# Mutational analysis of a nanobody designed against a SocA-like Panacea domain

The target was a bacterial antitoxin SocA-like Panacea domain-containing protein. The site comprised helical residues, including valine, aspartate, asparagine and two adjacent tyrosines, together with nearby loops. The binder was a 115-residue nanobody (VHH).

Target sequence: MYTAVDLSKYIVNKCVADGHPISNLQLQKILYYIQVEFLKQGKTAFTDQIEAWQFGPVVPNAYYYFCGFGAMRITEQYDGAAQPLAEDIDSIDNIVQEKSTMNPWQVVADTHRPGGAWESIYRDGEGNHQVIPLAVMRKLG

Starting nanobody sequence: QVQLQESGGGLVQPGGSLRLSCAASGSVSSILAMGWYRQPPGKQREWVATILRAGQTDYADSVKGRFAISRDNAKNTVYLQMNDLKPEDTAVYYCNAYTTSTVSWGQGTQVTVSS

Predicted complex (target, then binder):
């Protein structure tokens, strides 16, 4: 339905407007949780692949788009942001508000939980940069 | 769309060197990062190295200090210099490119390190 980059622009713009700009690390976790929520609803938020990286799930297309900020908070506002549909906006906004205000390392730790989707693919580094399949996220996310 | 063509694979002795090339064509201005993955015999494909549009690089632990990724912007070509090759480096090496909307892959090139 959306692209990960366009959805990322929406998320970043919202966080800046709300006074809580986020880092690229936080953005990746938010994208992951949005996709997991959409999968619970029987749909996908984006078709971009999610990979298992050292610090949790990453959407590389979005990650590389924002990597110019390094570890810094993304304070820029973007044109061309996704316009979430009325049926999607509450799910997206609730996740953004919840995860953007949490300790980022606590969010990373949650994605690392034993028996979760990330751990099943990352496997202590053997699966670094491997795709986390949608079915795995649906079942274990 | 971005199309990728790998070359430079072959047979090499342990301790030897090889340089892989990956030429990009098509919508190359949309590329945000390029990288190399490899698939050893009987194993899953694994990440090797990435180079960002701005030139920053990152490597898998297993190849740090032996492999170097680089780019020639004039040729839209990414290279993987592989030094001190070991039998465990034997794999099909795949180039990829991340854009804003998709990931493109090359066809792969075989590297065999024979002991």
């Amino acid at each position: 339905m959306y692209t990960a980059v366009d959805l990322s622009k929406y998320i970043v713009n919202k966080c800046v407007a709300d006074g809580h700009p986020i880092s690229n690390l936080q953005l990746q976790k938010i994208l992951y949780y949005i996709q997991v929520e959409f999968l619970k609803q029987g749909k996908t938020a984006f078709t971009d692949q999610i990979e298992a990286w050292q610090f949790g799930p990453v959407v590389p297309n979005a990650y590389y788009y924002f990597c110019g900020f390094g570890a810094m908070r993304i304070t820029e506002q973007y044109d061309g942001a996704a316009q979430p549909l009325a049926e999607d906006i509450d799910s997206i906004d609730n996740i953004v508000q919840e995860k953007s205000t949490m300790n980022p390392w606590q969010v990373v730790a949650d994605t690392h939980r034993p028996g979760g989707a990330w751990e099943s693919i990352y496997r202590d580094g053997e699966g670094n940069h491997q795709v986390i399949p949608l079915a795995v996220m649906r079942k274990l996310g | 769309q971005v199309q990728l063509q790998e070359s430079g694979g072959g047979l090499v002795q342990p301790g030897g060197s090889l340089r892989l090339s990956c030429a990009a064509s098509g919508s190359v201005s949309s590329i945000l990062a390029m990288g190399w993955y490899r698939q050893p015999p009987g194993k899953q494909r694994e990440w090797v190295a990435t180079i960002l549009r701005a030139g920053q690089t990152d490597y898998a632990d297993s190849v740090k200090g032996r492999f170097a990724i680089s780019r020639d912007n004039a040729k839209n070509t990414v290279y993987l210099q592989m030094n001190d090759l070991k039998p465990e480096d034997t794999a099909v090496y795949y180039c990829n490119a991340y854009t804003t909307s998709t990931v493109s892959w090359g066809q792969g090139t075989q590297v065999t390190v024979s002991s």

Nothing was measured: all structures and effects on binding were predicted computationally. Residues are numbered sequentially along each chain, without an antibody numbering scheme. Each trial mutated the best nanobody so far, termed the parent sequence, and was compared with it.

Initially, the binder's L32 and A33 (CDR1), T50 and L52 (CDR2) and Y98 (CDR3) surrounded target Y64. The CDR3 backbone hydrogen-bonded to target N61, while framework residues met target R123, H129 and Q130.

## Trial 1. L32→Y + A33→V

According to the prediction, the L32→Y + A33→V variant bound the target worse than the parent sequence. Both original CDR1 residues had rested against target Y64, with L32 also reaching target Y65. The variant could not be placed reliably. Larger side chains may have crowded these rings, but neither mutation could be singled out, and both were discarded.

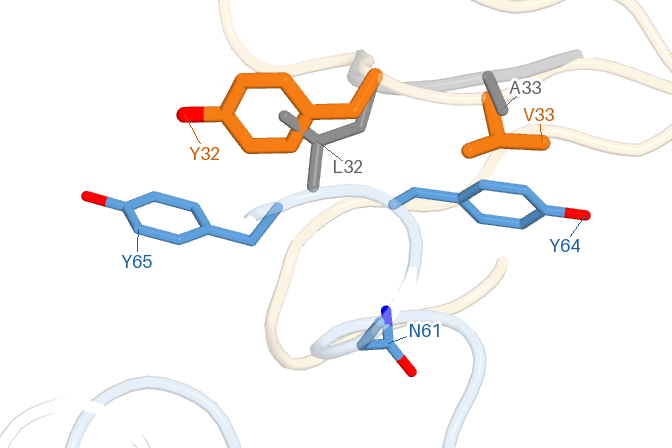
L32→Y + A33→V superposed on the parent pose near target N61, Y64 and Y65, with old side chains gray, new ones orange and target residues blue. Only one of the repeated predictions is pictured each time, with dashes for its possible hydrogen bonds; the discussion ignores those that don't recur across predictions.

## Trial 2. S101→Y

With S101→Y, the binder's predicted hold on the target became much tighter. The CDR3 serine had only grazed target D48 and N61. Tyrosine packed against target T3 and hydrogen-bonded to target D6, while binder T100 gained contact with target V5. A long aromatic side chain ending in a hydroxyl probably suited this patch by supplying both packing surface and a donor for the carboxylate. The variant became the parent sequence.

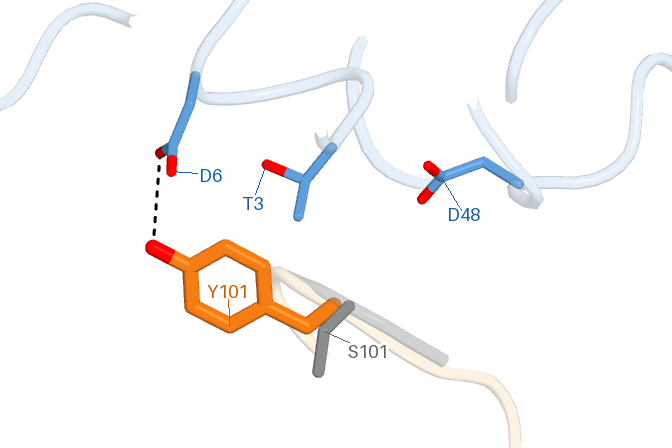
S101→Y with target T3, D6 and D48.

## Trial 3. A54→F

The A54→F mutation left predicted binding essentially unchanged. This CDR2 alanine had made no persistent target contact, and phenylalanine only brushed target G68, although binder L52 regained a contact with target C67 seen in the starting design. The ring may have been too peripheral to add much here. It was not retained.

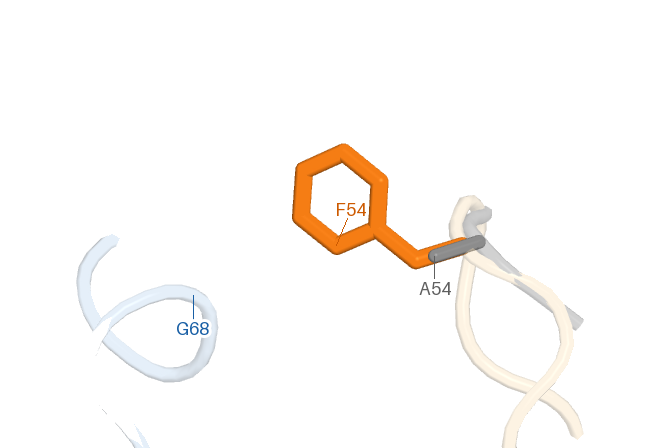
A54→F with target G68.

## Trial 4. L32→K + A33→K + L52→K

L32→K + A33→K + L52→K was predicted to be strongly unfavorable for binding. Three nonpolar residues in CDR1 and CDR2 that had contacted target Y64 became lysines, and no reliable binding orientation emerged. Burying several charges around an aromatic ring would plausibly be costly, though individual effects were unresolved. The parent sequence was kept.

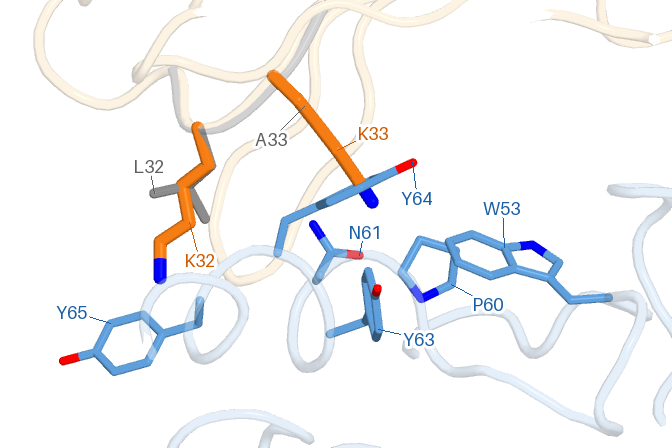
A33→K and L32→K superposed on the parent pose near target N61, Y64 and Y65.

## Trial 5. A54→F + T99→E + T102→Y

The A54→F + T99→E + T102→Y variant was predicted to bind better than the parent sequence. In CDR3, E99 and Y102 preserved the threonines' backbone hydrogen bonds to target N61, which need no particular side chain. As in trial 3, binder F54 skimmed target G68 and binder L52 met target C67. Since A54→F alone had been neutral, the gain probably required at least one CDR3 mutation, but the contacts did not explain it. All three were carried forward.

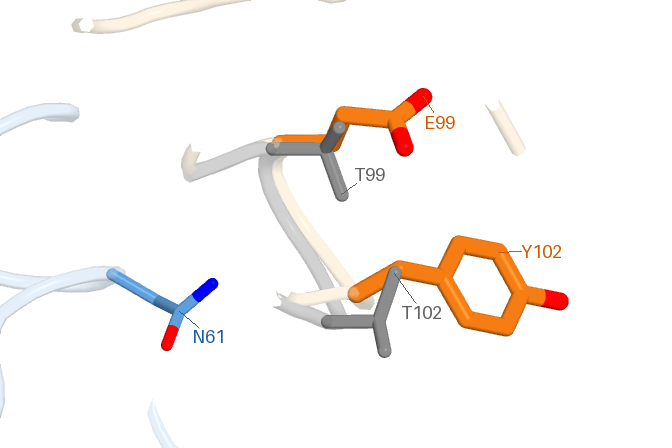
T99→E and T102→Y with target N61.

## Trial 6. L32→R

After L32→R, the modelled hold on the target was neither appreciably tighter nor looser. Arginine lay against target Y64 and Y65 as leucine had, perhaps because its flexible aliphatic stem could substitute while its charge stayed exposed. Binder L52 lost contact with target C67, and binder Y98 lost its hydrogen bond to target E51, without evident net cost. Leucine was kept.

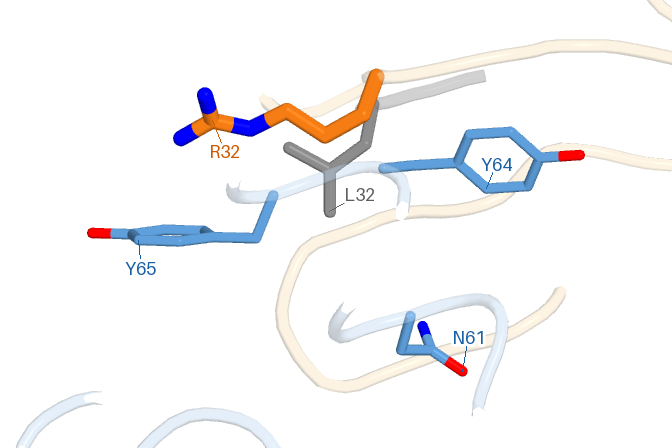
L32→R with target N61, Y64 and Y65.

## Trial 7. L52→P + V103→I

Introducing L52→P + V103→I improved predicted binding. In CDR2, proline still packed against target Y64 but gave up leucine's contact with target C67. In CDR3, isoleucine lightly touched target Q49 and N61, where valine had brushed only N61. Proline may have stiffened its loop, but the contacts offered no clear explanation and the mutations were not separated. Both entered the parent sequence.

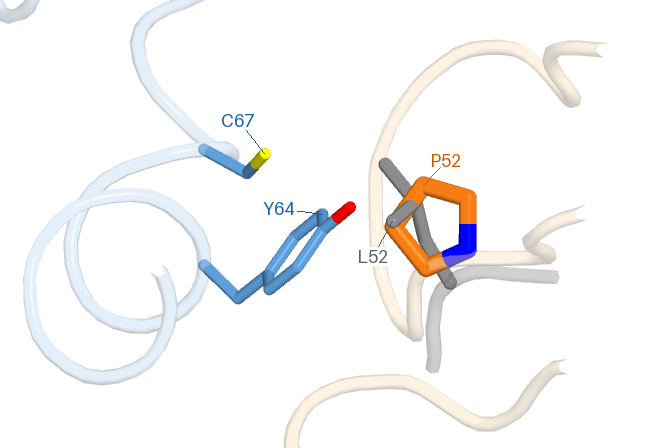
L52→P with target Y64 and C67.

## Trial 8. L32→Y

L32→Y had a strongly unfavorable computed effect on binding. Tyrosine retained leucine's contacts with target Y64 and Y65, but the hydrogen bond from binder Y98 to target E51 disappeared. That loss had been tolerated in trial 6, so it was an insufficient explanation. A broad, rigid ring may have fitted this CDR1 position less readily than leucine or flexible arginine. The mutation was dropped.

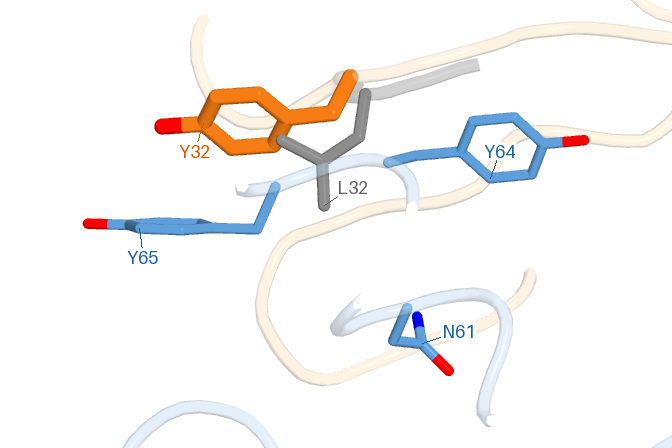
L32→Y with target N61, Y64 and Y65.

## Trial 9. T50→N

According to the prediction, the T50→N variant bound far worse than the parent sequence. The CDR2 threonine had packed against target Y64, whereas asparagine hydrogen-bonded to it. The new bond apparently failed to repay the lost packing and the cost of stripping water from an amide. Threonine was retained.

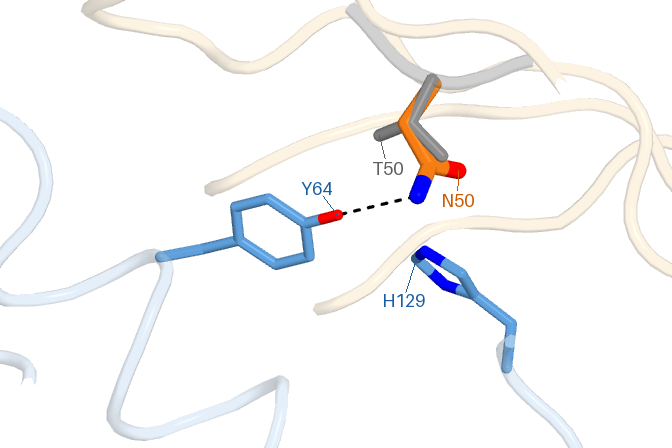
T50→N with target Y64 and H129.

## Trial 10. P52→Y

With P52→Y, the binder's expected hold became much looser. Proline had sat against target Y64, while the tyrosine variant yielded no dependable model of the complex. This CDR2 position had accommodated both leucine and proline, suggesting that the aromatic ring was too bulky. The parent sequence stood.

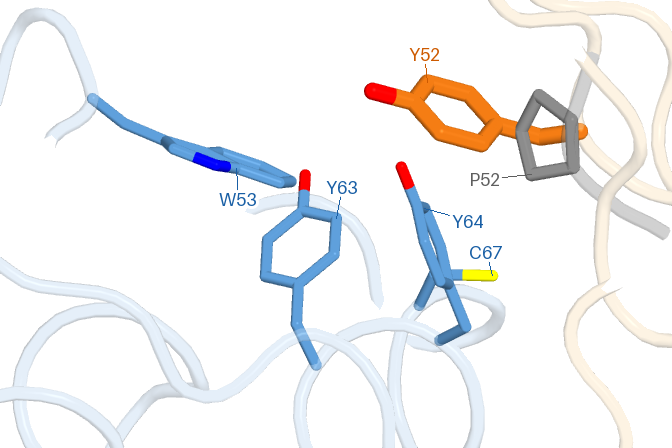
P52→Y with target W53, Y63, Y64 and C67.

## Trial 11. P52→A + Y101→W + Y102→I

P52→A + Y101→W + Y102→I produced a large decline in predicted binding. Binder A52 still contacted target Y64, and binder I102 kept the backbone bond to target N61. However, W101 lost tyrosine's interactions with target T3 and D6 and merely skirted target D48 and N61. Losing the hydroxyl and its surrounding packing was a plausible cause, though not an isolated one. New hydrogen bonds from binder R53 and Q56 to the backbone of target Y65 and C67, respectively, did not compensate. None of the mutations was kept.

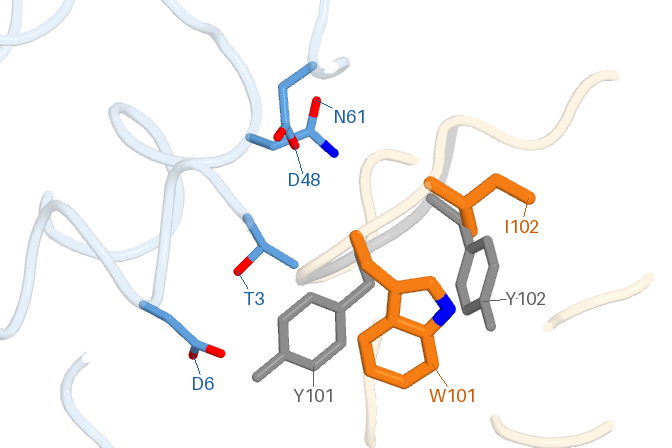
Y101→W and Y102→I with target T3, D6, D48 and N61.

## Trial 12. A33→Q + F54→W + Y98→F

A33→Q + F54→W + Y98→F was computed to be highly unfavorable for binding. No trustworthy pose was obtained. Glutamine added polar bulk where alanine had met target Y64, and tryptophan enlarged a residue that had grazed target C67 and G68. Phenylalanine lacked the hydroxyl with which binder Y98 could bond to target E51. Any of these might have contributed, and all were discarded.

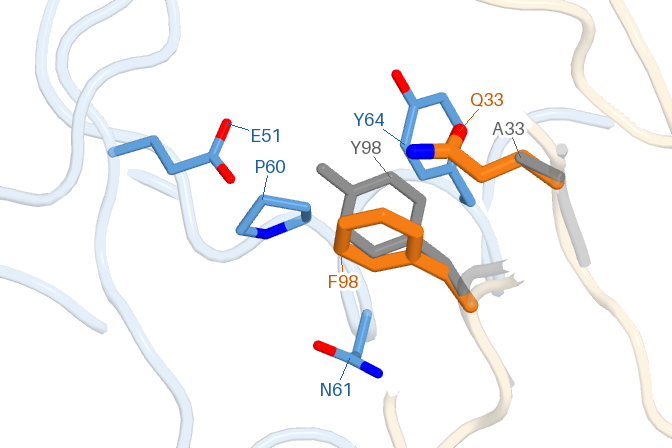
Y98→F and A33→Q superposed on the parent pose near target E51, P60, N61 and Y64.

## Trial 13. P52→V + E99→S + T100→N

The P52→V + E99→S + T100→N variant was predicted to bind much worse than the parent sequence. In CDR2, V52 retained contact with target Y64, and both it and binder F54 packed against target C67. In CDR3, N100 kept target Y65 but lost target V5, and the backbone bonds from positions 99 and 102 to target N61 vanished. Binder Y98 also lost its bond to target E51, and binder Y101 its packing against target D6. These losses suggested that CDR3 had shifted, though the responsible mutation was unknown. The set was rejected.

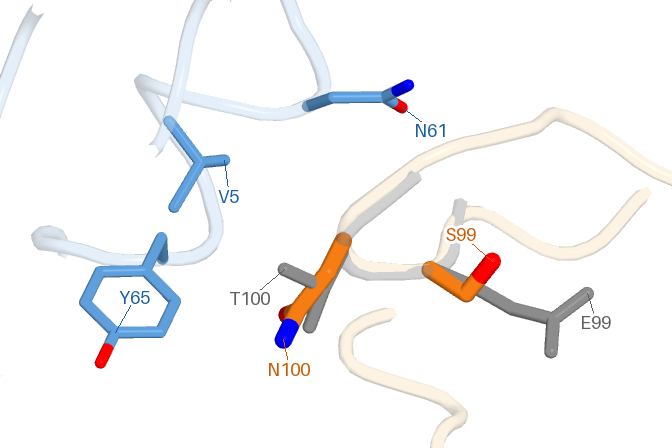
T100→N and E99→S with target V5, N61 and Y65.

## Trial 14. E99→T + T100→A + Y101→S

With E99→T + T100→A + Y101→S, the predicted hold on the target loosened. Binder T99 maintained the backbone bond to target N61, and binder A100 still packed against target V5 and Y65. Serine at 101 gave up target T3 and D6, reversing trial 2 and probably contributing to the decline. Elsewhere, binder Q44 gained contact with target Q130, while binder Y98 lost its bond to target E51. The parent sequence was unchanged.

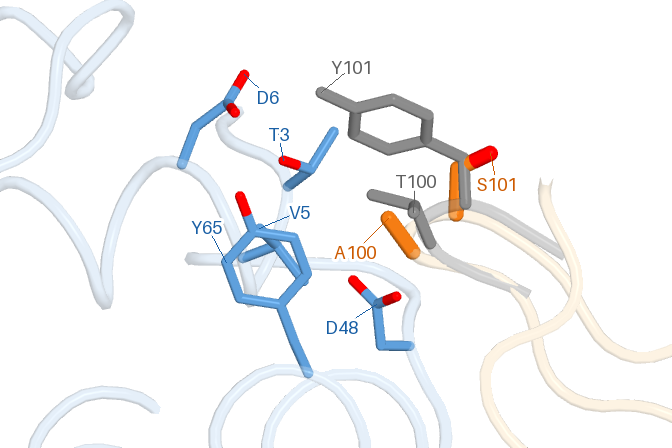
T100→A and Y101→S with target T3, V5, D6, D48 and Y65.

## Trial 15. L32→G + Y98→L + Y102→M

Predicted binding fell sharply with L32→G + Y98→L + Y102→M. The variant could not be positioned with confidence. Glycine removed the side chain covering target Y64 and Y65, while leucine replaced the ring that had met target P60 and Y64 and bonded to target E51. Methionine replaced a residue bonded to target N61 through its backbone. Thinning the packing on two sides of target Y64 was a possible cause. Nothing was carried forward.

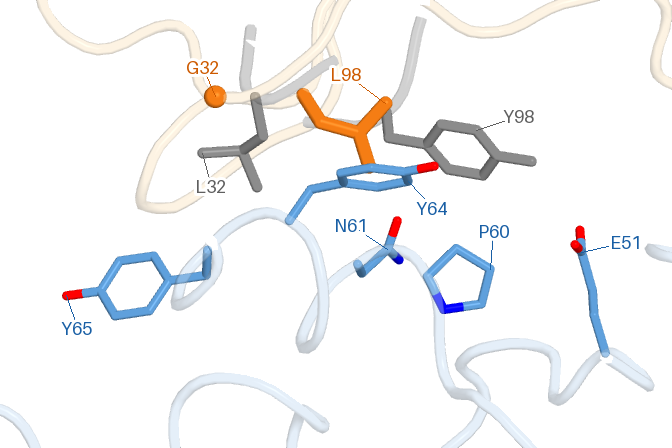
Y98→L and L32→G with target E51, P60, N61, Y64 and Y65.

## Trial 16. F54→S

F54→S was predicted to be unfavorable for binding. Phenylalanine had lightly touched target C67 and G68, whereas serine brushed only C67. So small a change in contacts did not readily explain the result. Because alanine and phenylalanine had been comparable in trial 3, the effect may have depended on serine's polarity or on the mutations acquired since. Phenylalanine was retained.

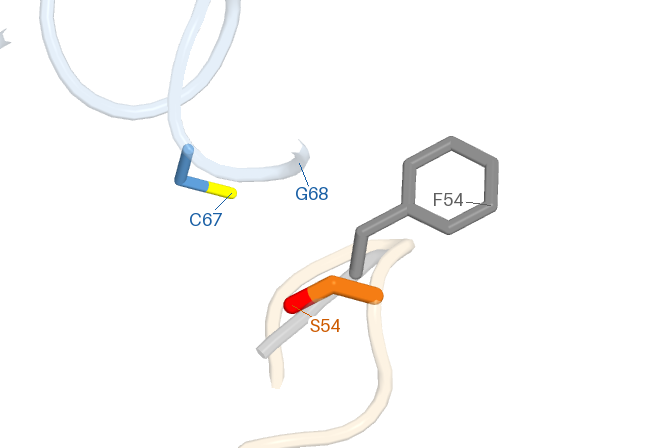
F54→S with target C67 and G68.

## Final design and interface preferences

The best design was the trial 7 variant, carrying L52→P + A54→F + T99→E + S101→Y + T102→Y + V103→I. It had a confidently modelled interface and was predicted to bind far better than the starting nanobody.

Final nanobody sequence: QVQLQESGGGLVQPGGSLRLSCAASGSVSSILAMGWYRQPPGKQREWVATIPRFGQTDYADSVKGRFAISRDNAKNTVYLQMNDLKPEDTAVYYCNAYETYYISWGQGTQVTVSS

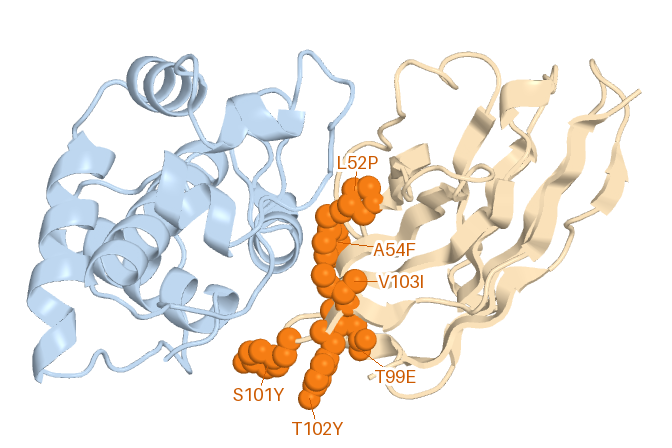
The final complex, with the target pale blue, the binder pale orange and side chains differing from the start shown as orange spheres.

The predictions favored close, largely nonpolar packing around target Y64, supplied by binder L32, A33, T50, P52 and Y98. Position 32 tolerated arginine, while Y98 also contacted target P60 and E51. Tyrosine at binder position 101 gave the clearest single gain, packing against target T3 and hydrogen-bonding to target D6. Beside it, a small residue at 100 reached target V5 and Y65.

The preferred designs also preserved backbone hydrogen bonds from binder positions 99 and 102 to target N61, which several side chains supported, and framework contacts from binder R45 and W47 to target Q130 and H129. At the edge, position 54 favored phenylalanine over serine.

The predictions disfavored tyrosine at binder positions 32 and 52 and asparagine at 50. On the weaker evidence of combined mutations, they also argued against enlarging A33, replacing Y98 or Y101, and clustering lysines around target Y64.